Engineer: The target is an RlpA-like protein with a double-psi beta-barrel domain: MNVLATSFADPADVAAFKRCKAKGKSDMACFKVGDNGIGKWGHNTAQEHTPMCALPRDVWKKAGKKGGDKVRVWRDNRSVVGILGDTMPLTANIKNGAGIDLNPAFAKALGFKPPFLTPVNWEWYTDVN

The starting binder is a nanobody, numbered sequentially along its chain: QVQLVESGGGPVEAGGSLRLSCAASGRPNNFKAMAWFRQAPGKEREFLSVLRWGTGTPSIADSVKGRFTMSRDPAKITVYLQMNGLKPEDTAVYYCAADHSKFFSGPGFAEDFDDWGQGTQVTVSS

Modelled complex:
């Protein structure tokens, strides 16, 4: 899948992140603006060192996937495996056109600096022997 | 799983007011937004309002803007719908819903909401 990766799909969250950063706080501390940082399946998506993403509700439902299922994201020479930890709205309802949302750990591993809206490739990942 | 219980419905005369409540319970409470919908007999559910839980910021559907307002009490994990200037066409079952999506998407679509209350009847007499 080739999609736009974002740290914030809502413009209000981008504005809140920038206001938080203006107070001198870290990217990690400002990432949680606008929600409690707990994903649909109970994961702490904002404060974990584990790469986690959110995918549109229609995407993971159609694929028969759920929280904990693995996702590989790559661009250029960087490839990272993380887990599905949260849901985005239905694809049609996502205002910035993003197809995947990346938590701080995922963004850091890919070399992305919040806020971002940038192309990536992703796929469902299954372990191989 | 979140359990949602609506209350405050009932009969009211045209021009009157009602305040609906929706209390959330269950653990963990990981919803990101709560919304009000209504469904009149023979019609599809209609979006009325949504409130982002983290900020308490409401968004109201144009059809009821100026008459309906939405608010919350975070200590009681409860949202409210204040309905003023009620009209017979406001007669419906009113539903509370919770959305677990990572971020607010704007005017709510019923398909984005995971948890629903059983509804409370509002009947506006002419």
């Amino acid at each position: 899948m080739n999609v736009l990766a974002t740290s914030f799909a809502d413009p209000a969250d981008v504005a809140a992140f920038k206001r938080c950063k203006a107070k001198g706080k870290s990217d990690m501390a400002c990432f949680k603006v606008g929600d409690n940082g707990i994903g649909k399946w109970g994961h702490n998506t904002a404060q974990e060192h584990t790469p986690m993403c959110a995918l549109p509700r229609d995407v993971w439902k159609k694929a028969g996937k759920k929280g904990g299922d693995k996702v590989r994201v790559w661009r250029d020479n960087r490839s990272v495996v993380g887990i599905l930890g949260d849901t985005m709205p239905l694809t049609a309802n996502i205002k910035n056109g993003a197809g995947i949302d990346l938590n701080p750990a995922f963004a850091k591993a890919l070399g992305f600096k919040p806020p971002f809206l940038t192309p990536v490739n992703w796929e469902w990942y299954t372990d191989v022997n | 799983q979140v359990q949602l219980v609506e209350s405050g419905g009932g009969p009211v005369e045209a021009g009157g007011s009602l305040r609906l409540s929706c209390a959330a319970s269950g653990r963990p409470n990981n919803f990101k937004a709560m919304a009000w919908f209504r469904q009149a007999p023979g019609k599809e559910r209609e979006f009325l309002s949504v409130l982002r839980w983290g900020t308490g910021t409401p968004s109201i559907a144009d059809s009821v803007k100026g008459r309906f307002t939405m608010s919350r009490d975070p200590a009681k994990i409860t949202v409210y719908l204040q309905m003023n200037g009620l009209k017979p066409e406001d007669t419906a079952v009113y539903y509370c819903a919770a959305d677990h999506s990572k971020f607010f998407s704007g005017p709510g679509f019923a398909e984005d909401f995971d948890d629903w209350g059983q509804g409370t009847q509002v009947t506006v007499s002419s």

Where does it sit?

Analyst: Its CDR1 and CDR2 face an acidic patch that includes target Asp10, Asp13, Asp35 and Asp86. CDR3 reaches from target Asp101 across Pro89 and Leu90 to Arg57. Every structure and outcome here is a computed prediction, with no laboratory measurement behind it. Each round is compared with the reference, the best design so far.

Engineer: What happens with Arg52→Asn in CDR2 and Ser105→Pro in CDR3?

Analyst: The pair is predicted to be harmful. Binder Arg52 forms salt bridges with target Asp10 and Asp13, which neutral asparagine cannot replace. Binder Ser105 rests against target Pro89 and Asn93, where proline may constrain the loop. The variant has no reliable placement, and either substitution could be responsible.

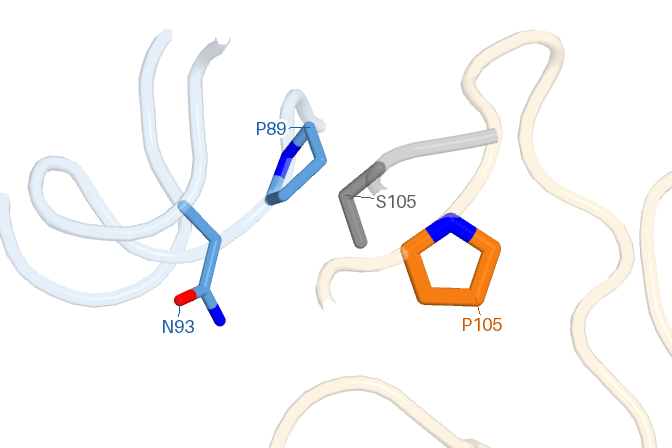
Ser105→Pro near target Pro89 and Asn93, with the old side chain gray, the new one orange and target residues blue. Here and below, any dashes link polar atoms that lie close in one sampled model; only those that persist from model to model count as bonds in the text.

Engineer: And Gly54→Ser in CDR2 with Asp112→Glu in CDR3?

Analyst: Predicted binding is improved, and this becomes the reference. Like the aspartate, binder Glu112 forms a salt bridge with target Arg57, lies against Pro89 and Leu90, and hydrogen-bonds to Arg57, Asn93 and the Leu90 backbone. Binder position 54 still only grazes target Gly34. These unchanged contacts don't explain the gain.

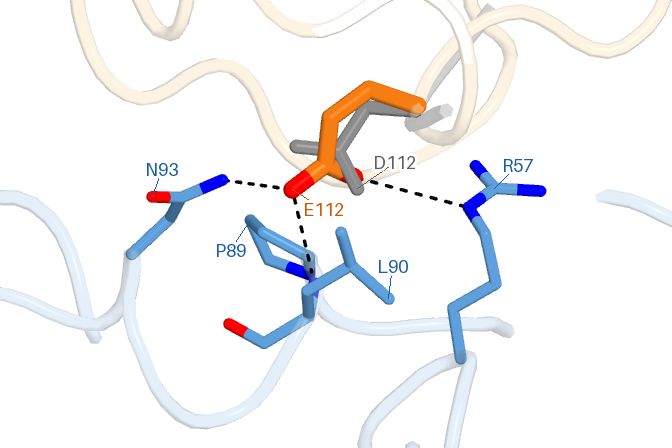
Asp112→Glu beside target Arg57, Pro89, Leu90 and Asn93.

Engineer: What about Phe104→Pro and Gly106→Leu, both in CDR3?

Analyst: Together they are predicted to stabilize the complex, so both carry forward. Binder position 104 gives up a faint touch on target Asp10, while 106 gains one on target Lys95. Adding proline and removing glycine may stiffen the loop in a useful shape.

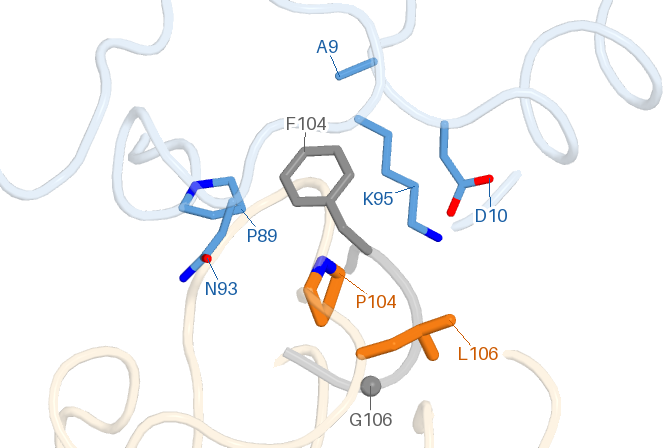
Phe104→Pro and Gly106→Leu near target Asp10, Asn93 and Lys95.

Engineer: Staying in CDR3, how do Lys102→Leu and Phe103→Val fare?

Analyst: Predicted binding is sharply reduced. Binder Leu102 keeps the backbone hydrogen bond with target Thr87 but loses the salt bridge to Asp101. Binder Phe103 lies against target Phe8, Ala9 and Asp101, whereas valine meets Ala9, Asp10 and Pro89. Losing the charge, the ring or both probably matters.

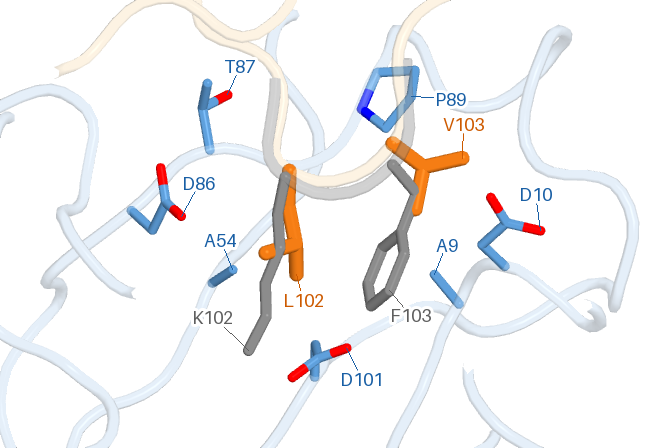
Lys102→Leu and Phe103→Val among target Ala9, Thr87, Pro89 and Asp101.

Engineer: Suppose we combine Lys32→Tyr in CDR1, Ser54→Thr and Phe109→Tyr in CDR3.

Analyst: That is predicted to be very harmful. In the reference, binder Lys32 touches target Asp35 and hydrogen-bonds to the Ile38 backbone, binder Ser54 now bonds to the target's Gly34 backbone, and binder Phe109 leans on target Asn93. Removing a positive charge beside acids is a plausible cause, but the variant's placement is too uncertain to tell.

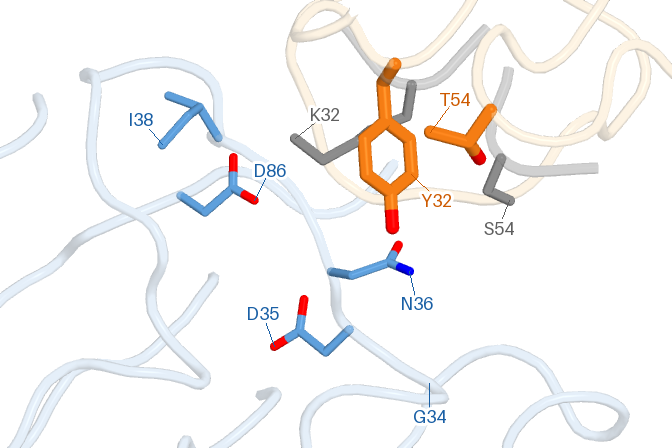
Lys32→Tyr and Ser54→Thr near target Gly34, Asp35 and Ile38.

Engineer: What do Ser105→Thr and Glu112→Pro do?

Analyst: They are predicted to destabilize the complex severely, leaving no dependable binding geometry. Proline lacks the carboxylate that binder Glu112 offers target Arg57, and has no backbone NH. Threonine also adds a branch where binder Ser105 meets target Asn93.

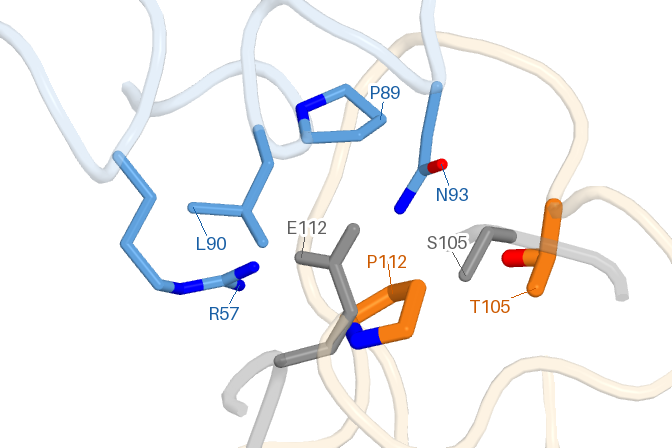
Glu112→Pro and Ser105→Thr beside target Arg57, Leu90 and Asn93.

Engineer: How about Arg52→Leu, Phe103→Asp and Glu112→Asp?

Analyst: This variant is predicted to bind far more weakly, and its position is unresolved. Leucine cannot pair with target Asp10 and Asp13, and binder Asp103 would bring negative charge near target Asp101. Aspartate at binder 112 works in the starting complex, making it the least likely culprit.

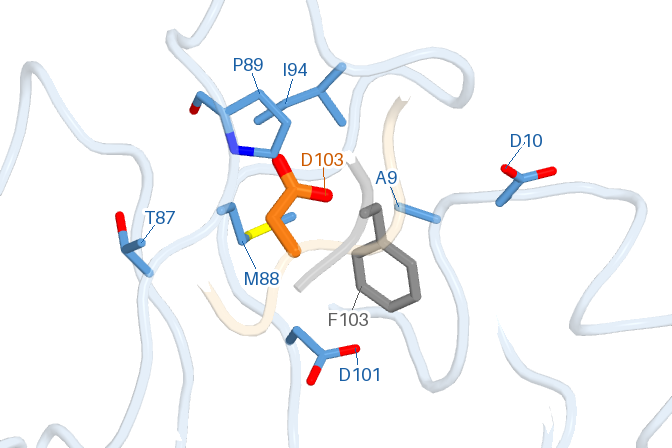
Phe103→Asp laid onto the reference's pose, near target Ala9, Asp10 and Asp101.

Engineer: And Ser54→Asp with Phe103→Leu?

Analyst: The pair is predicted to diminish binding greatly. Binder Asp54 loses the hydrogen bond to target Gly34, and binder Leu103 trades target Phe8 and Asp101 for Asp10 and Pro89, as valine does. Binder Arg52 also loses its salt bridge to target Asp13. An extra acid may be unwelcome on this acidic face.

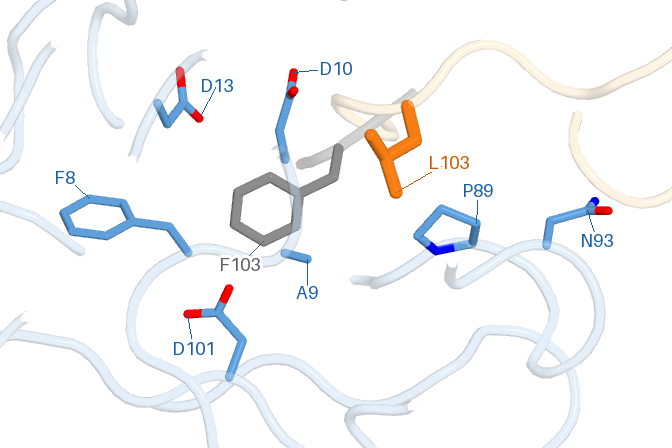
Phe103→Leu among target Phe8, Ala9, Asp10, Pro89 and Asp101.

Engineer: What follows from Asn29→Arg in CDR1 and Asp99→Pro in CDR3?

Analyst: Predicted binding is much reduced. Binder position 29 loses its backbone hydrogen bond to target Asn36, and 99 loses its salt bridge to target Arg57. The nanobody shifts, and binder Asn30, Lys32 and Ser101 lose hydrogen bonds too. New contacts, including binder Lys32 with target Asp13, apparently don't compensate.

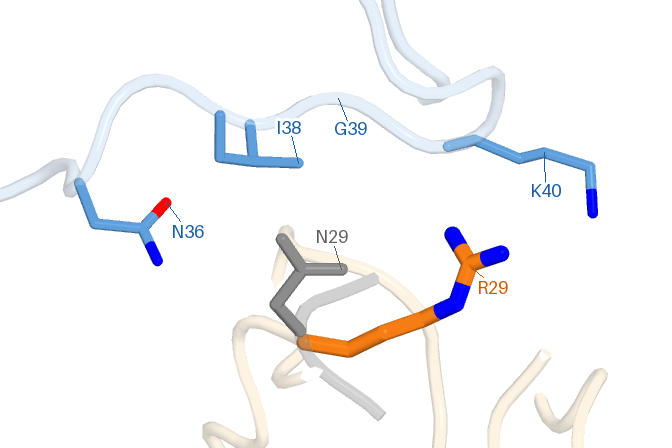
Asn29→Arg near target Asn36, Gly39 and Lys40.

Engineer: Take Arg27→Tyr in CDR1 with Glu112→Tyr.

Analyst: These are predicted to be strongly harmful, and no convincing arrangement emerges. Binder Arg27 has no consistent target partner, so suspicion falls on binder 112, where a bulky, neutral ring cannot form the salt bridge with target Arg57.

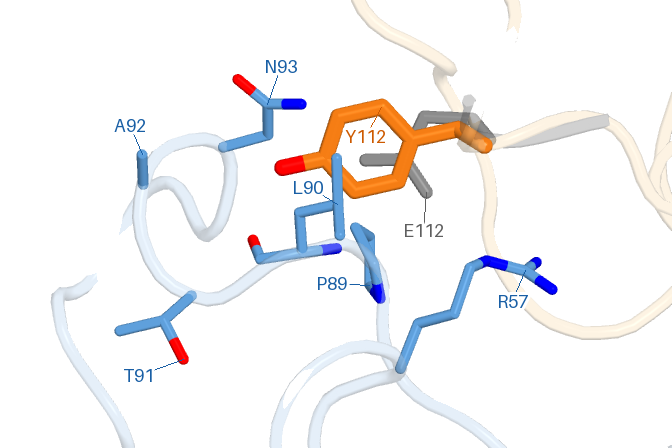
Glu112→Tyr laid onto the reference's pose, beside target Arg57, Leu90 and Asn93.

Engineer: What if Ser54→Asp and Phe103→Leu come with Leu106→Phe?

Analyst: The trio is predicted to destabilize the complex badly. The first two already fare poorly together, and enlarging binder 106, which just brushes target Lys95, brings no rescue. With the placement uncertain, its own effect is unclear.

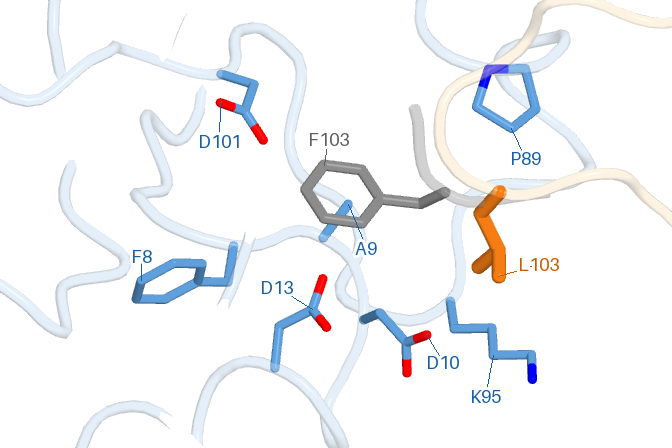
Phe103→Leu near target Phe8, Ala9, Pro89 and Asp101.

Engineer: How do Lys32→Asn, Lys102→Ile and Phe109→Asn compare?

Analyst: They are predicted to diminish binding steeply. Binder Asn32 still touches target Asp35 but loses the bond to Ile38. Binder Ile102 leaves target Asp101 and Thr87 for Val33, Gly37, Ile38 and Asp86, while binder 109 moves from target Asn93 to Leu90. The nanobody's shift suggests that the lysines help locate it on the acidic patch.

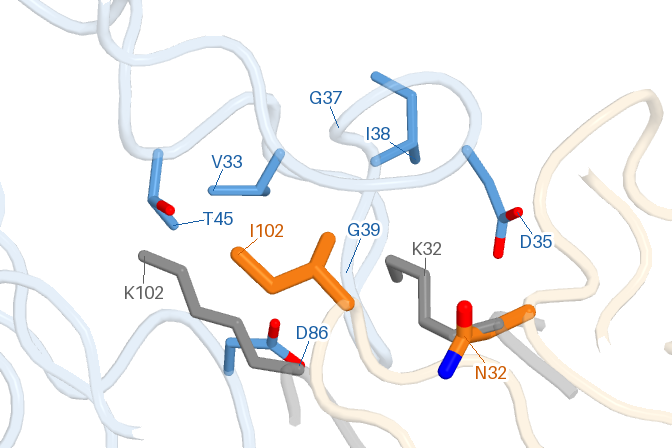
Lys102→Ile and Lys32→Asn among target Val33, Asp35, Ile38 and Asp86.

Engineer: And Asn30→Lys in CDR1 with Glu112→Pro?

Analyst: Predicted binding is heavily reduced, with no trustworthy orientation. Binder Asn30 hydrogen-bonds to the backbone of target Lys40, which a lysine might repel. Proline again removes the acid facing target Arg57, so the effect at binder 30 can't be separated.

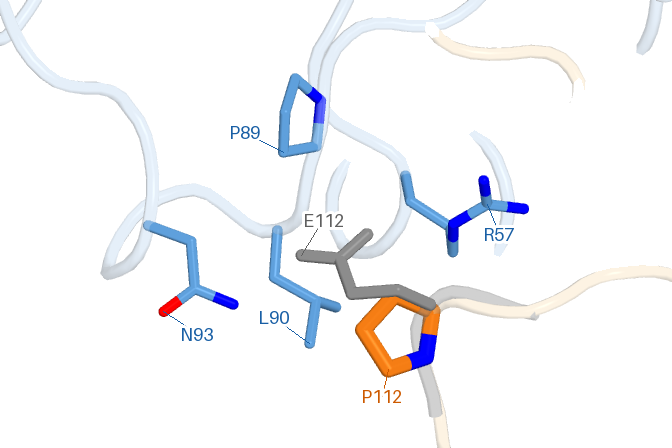
Glu112→Pro laid onto the reference's pose, beside target Arg57, Pro89 and Leu90.

Engineer: What about Arg27→Val, Phe103→Trp and Glu112→Asp?

Analyst: This design is predicted to bind more weakly. Binder Trp103 keeps target Ala9, gains Thr6 and Met88 and hydrogen-bonds to Asp101, but leaves Phe8. Binder Asp112 retains its polar bonds yet no longer nestles against target Leu90, and binder 27 stays out of contact. The larger ring or shorter acid may fit less well, though the contacts don't settle it.

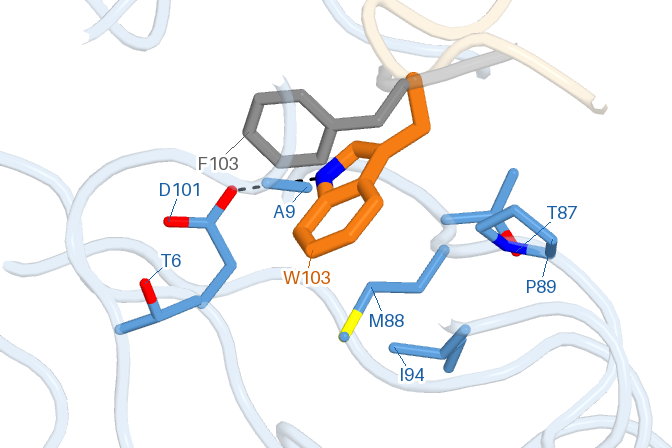
Phe103→Trp among target Thr6, Ala9, Met88 and Asp101.

Engineer: How do Lys32→Arg, Trp53→Leu in CDR2 and Lys102→Arg turn out?

Analyst: They are predicted to boost binding, giving a new reference. Binder Arg32 keeps the Ile38 bond and adds salt bridges to target Asp35 and Asp86. Binder Arg102 keeps target Asp101 and Thr87, adding a salt bridge to Asp35 and a hydrogen bond to the Phe31 backbone. Arginine's broad guanidinium can engage several oxygens, which plausibly suits this acid cluster. Binder 53 has no lasting contact either way, though no substitution here is isolated.

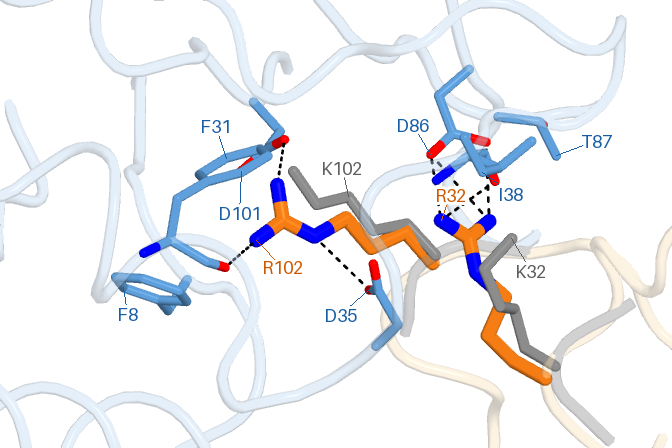
Lys102→Arg and Lys32→Arg among target Phe31, Asp35, Asp86 and Asp101.

Engineer: And Arg52→Ile with Asp99→Leu?

Analyst: These are predicted to be severely harmful, and the complex is poorly defined. Hydrophobic side chains cannot replace binder Arg52's salt bridges to target Asp10 and Asp13, its hydrogen bond to Gly34, or binder Asp99's pairing with target Arg57.

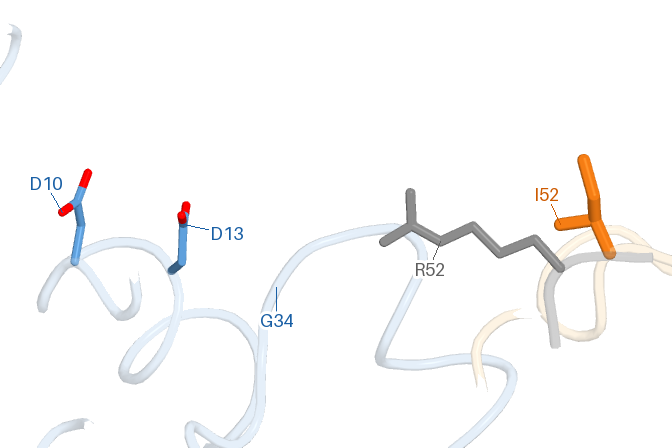
Arg52→Ile near target Asp10, Asp13 and Gly34.

Engineer: Which design is best overall?

Analyst: The one carrying Lys32→Arg, Trp53→Leu, Gly54→Ser, Lys102→Arg, Phe104→Pro, Gly106→Leu and Asp112→Glu. It has a confidently modelled interface and is predicted to bind far more tightly than the start: QVQLVESGGGPVEAGGSLRLSCAASGRPNNFRAMAWFRQAPGKEREFLSVLRLSTGTPSIADSVKGRFTMSRDPAKITVYLQMNGLKPEDTAVYYCAADHSRFPSLPGFAEEFDDWGQGTQVTVSS

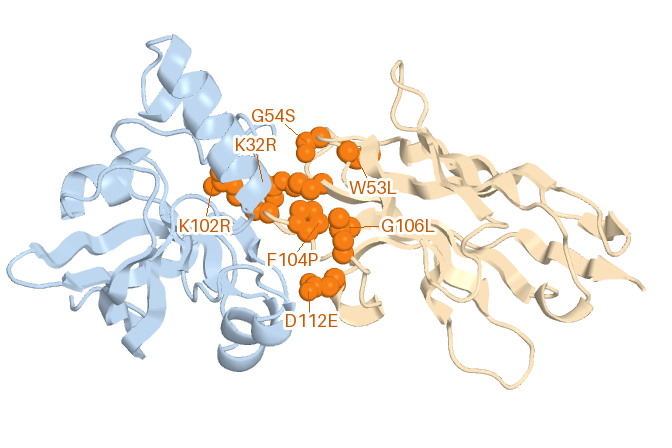
The final complex, with the target pale blue, the binder pale orange and side chains that differ from the start as orange spheres.

Engineer: What does this target want from a binder?

Analyst: The predictions favor matching charges, with arginines at binder 32, 52 and 102 facing target Asp10, Asp13, Asp35, Asp86 and Asp101, and acids at binder 99, 112 and 114 facing target Arg57. They favor phenylalanine at binder 103 against target Phe8 and Ala9, and small polar residues at binder 29, 30 and 54 along the target loop from Gly34 to Lys40. Proline at binder 104 with leucine at 106 may help shape CDR3.

Because substitutions come in groups, individual roles remain inferences. Still, the predictions argue against neutralizing those salt bridges, replacing Phe103, or adding acids opposite the acidic patch.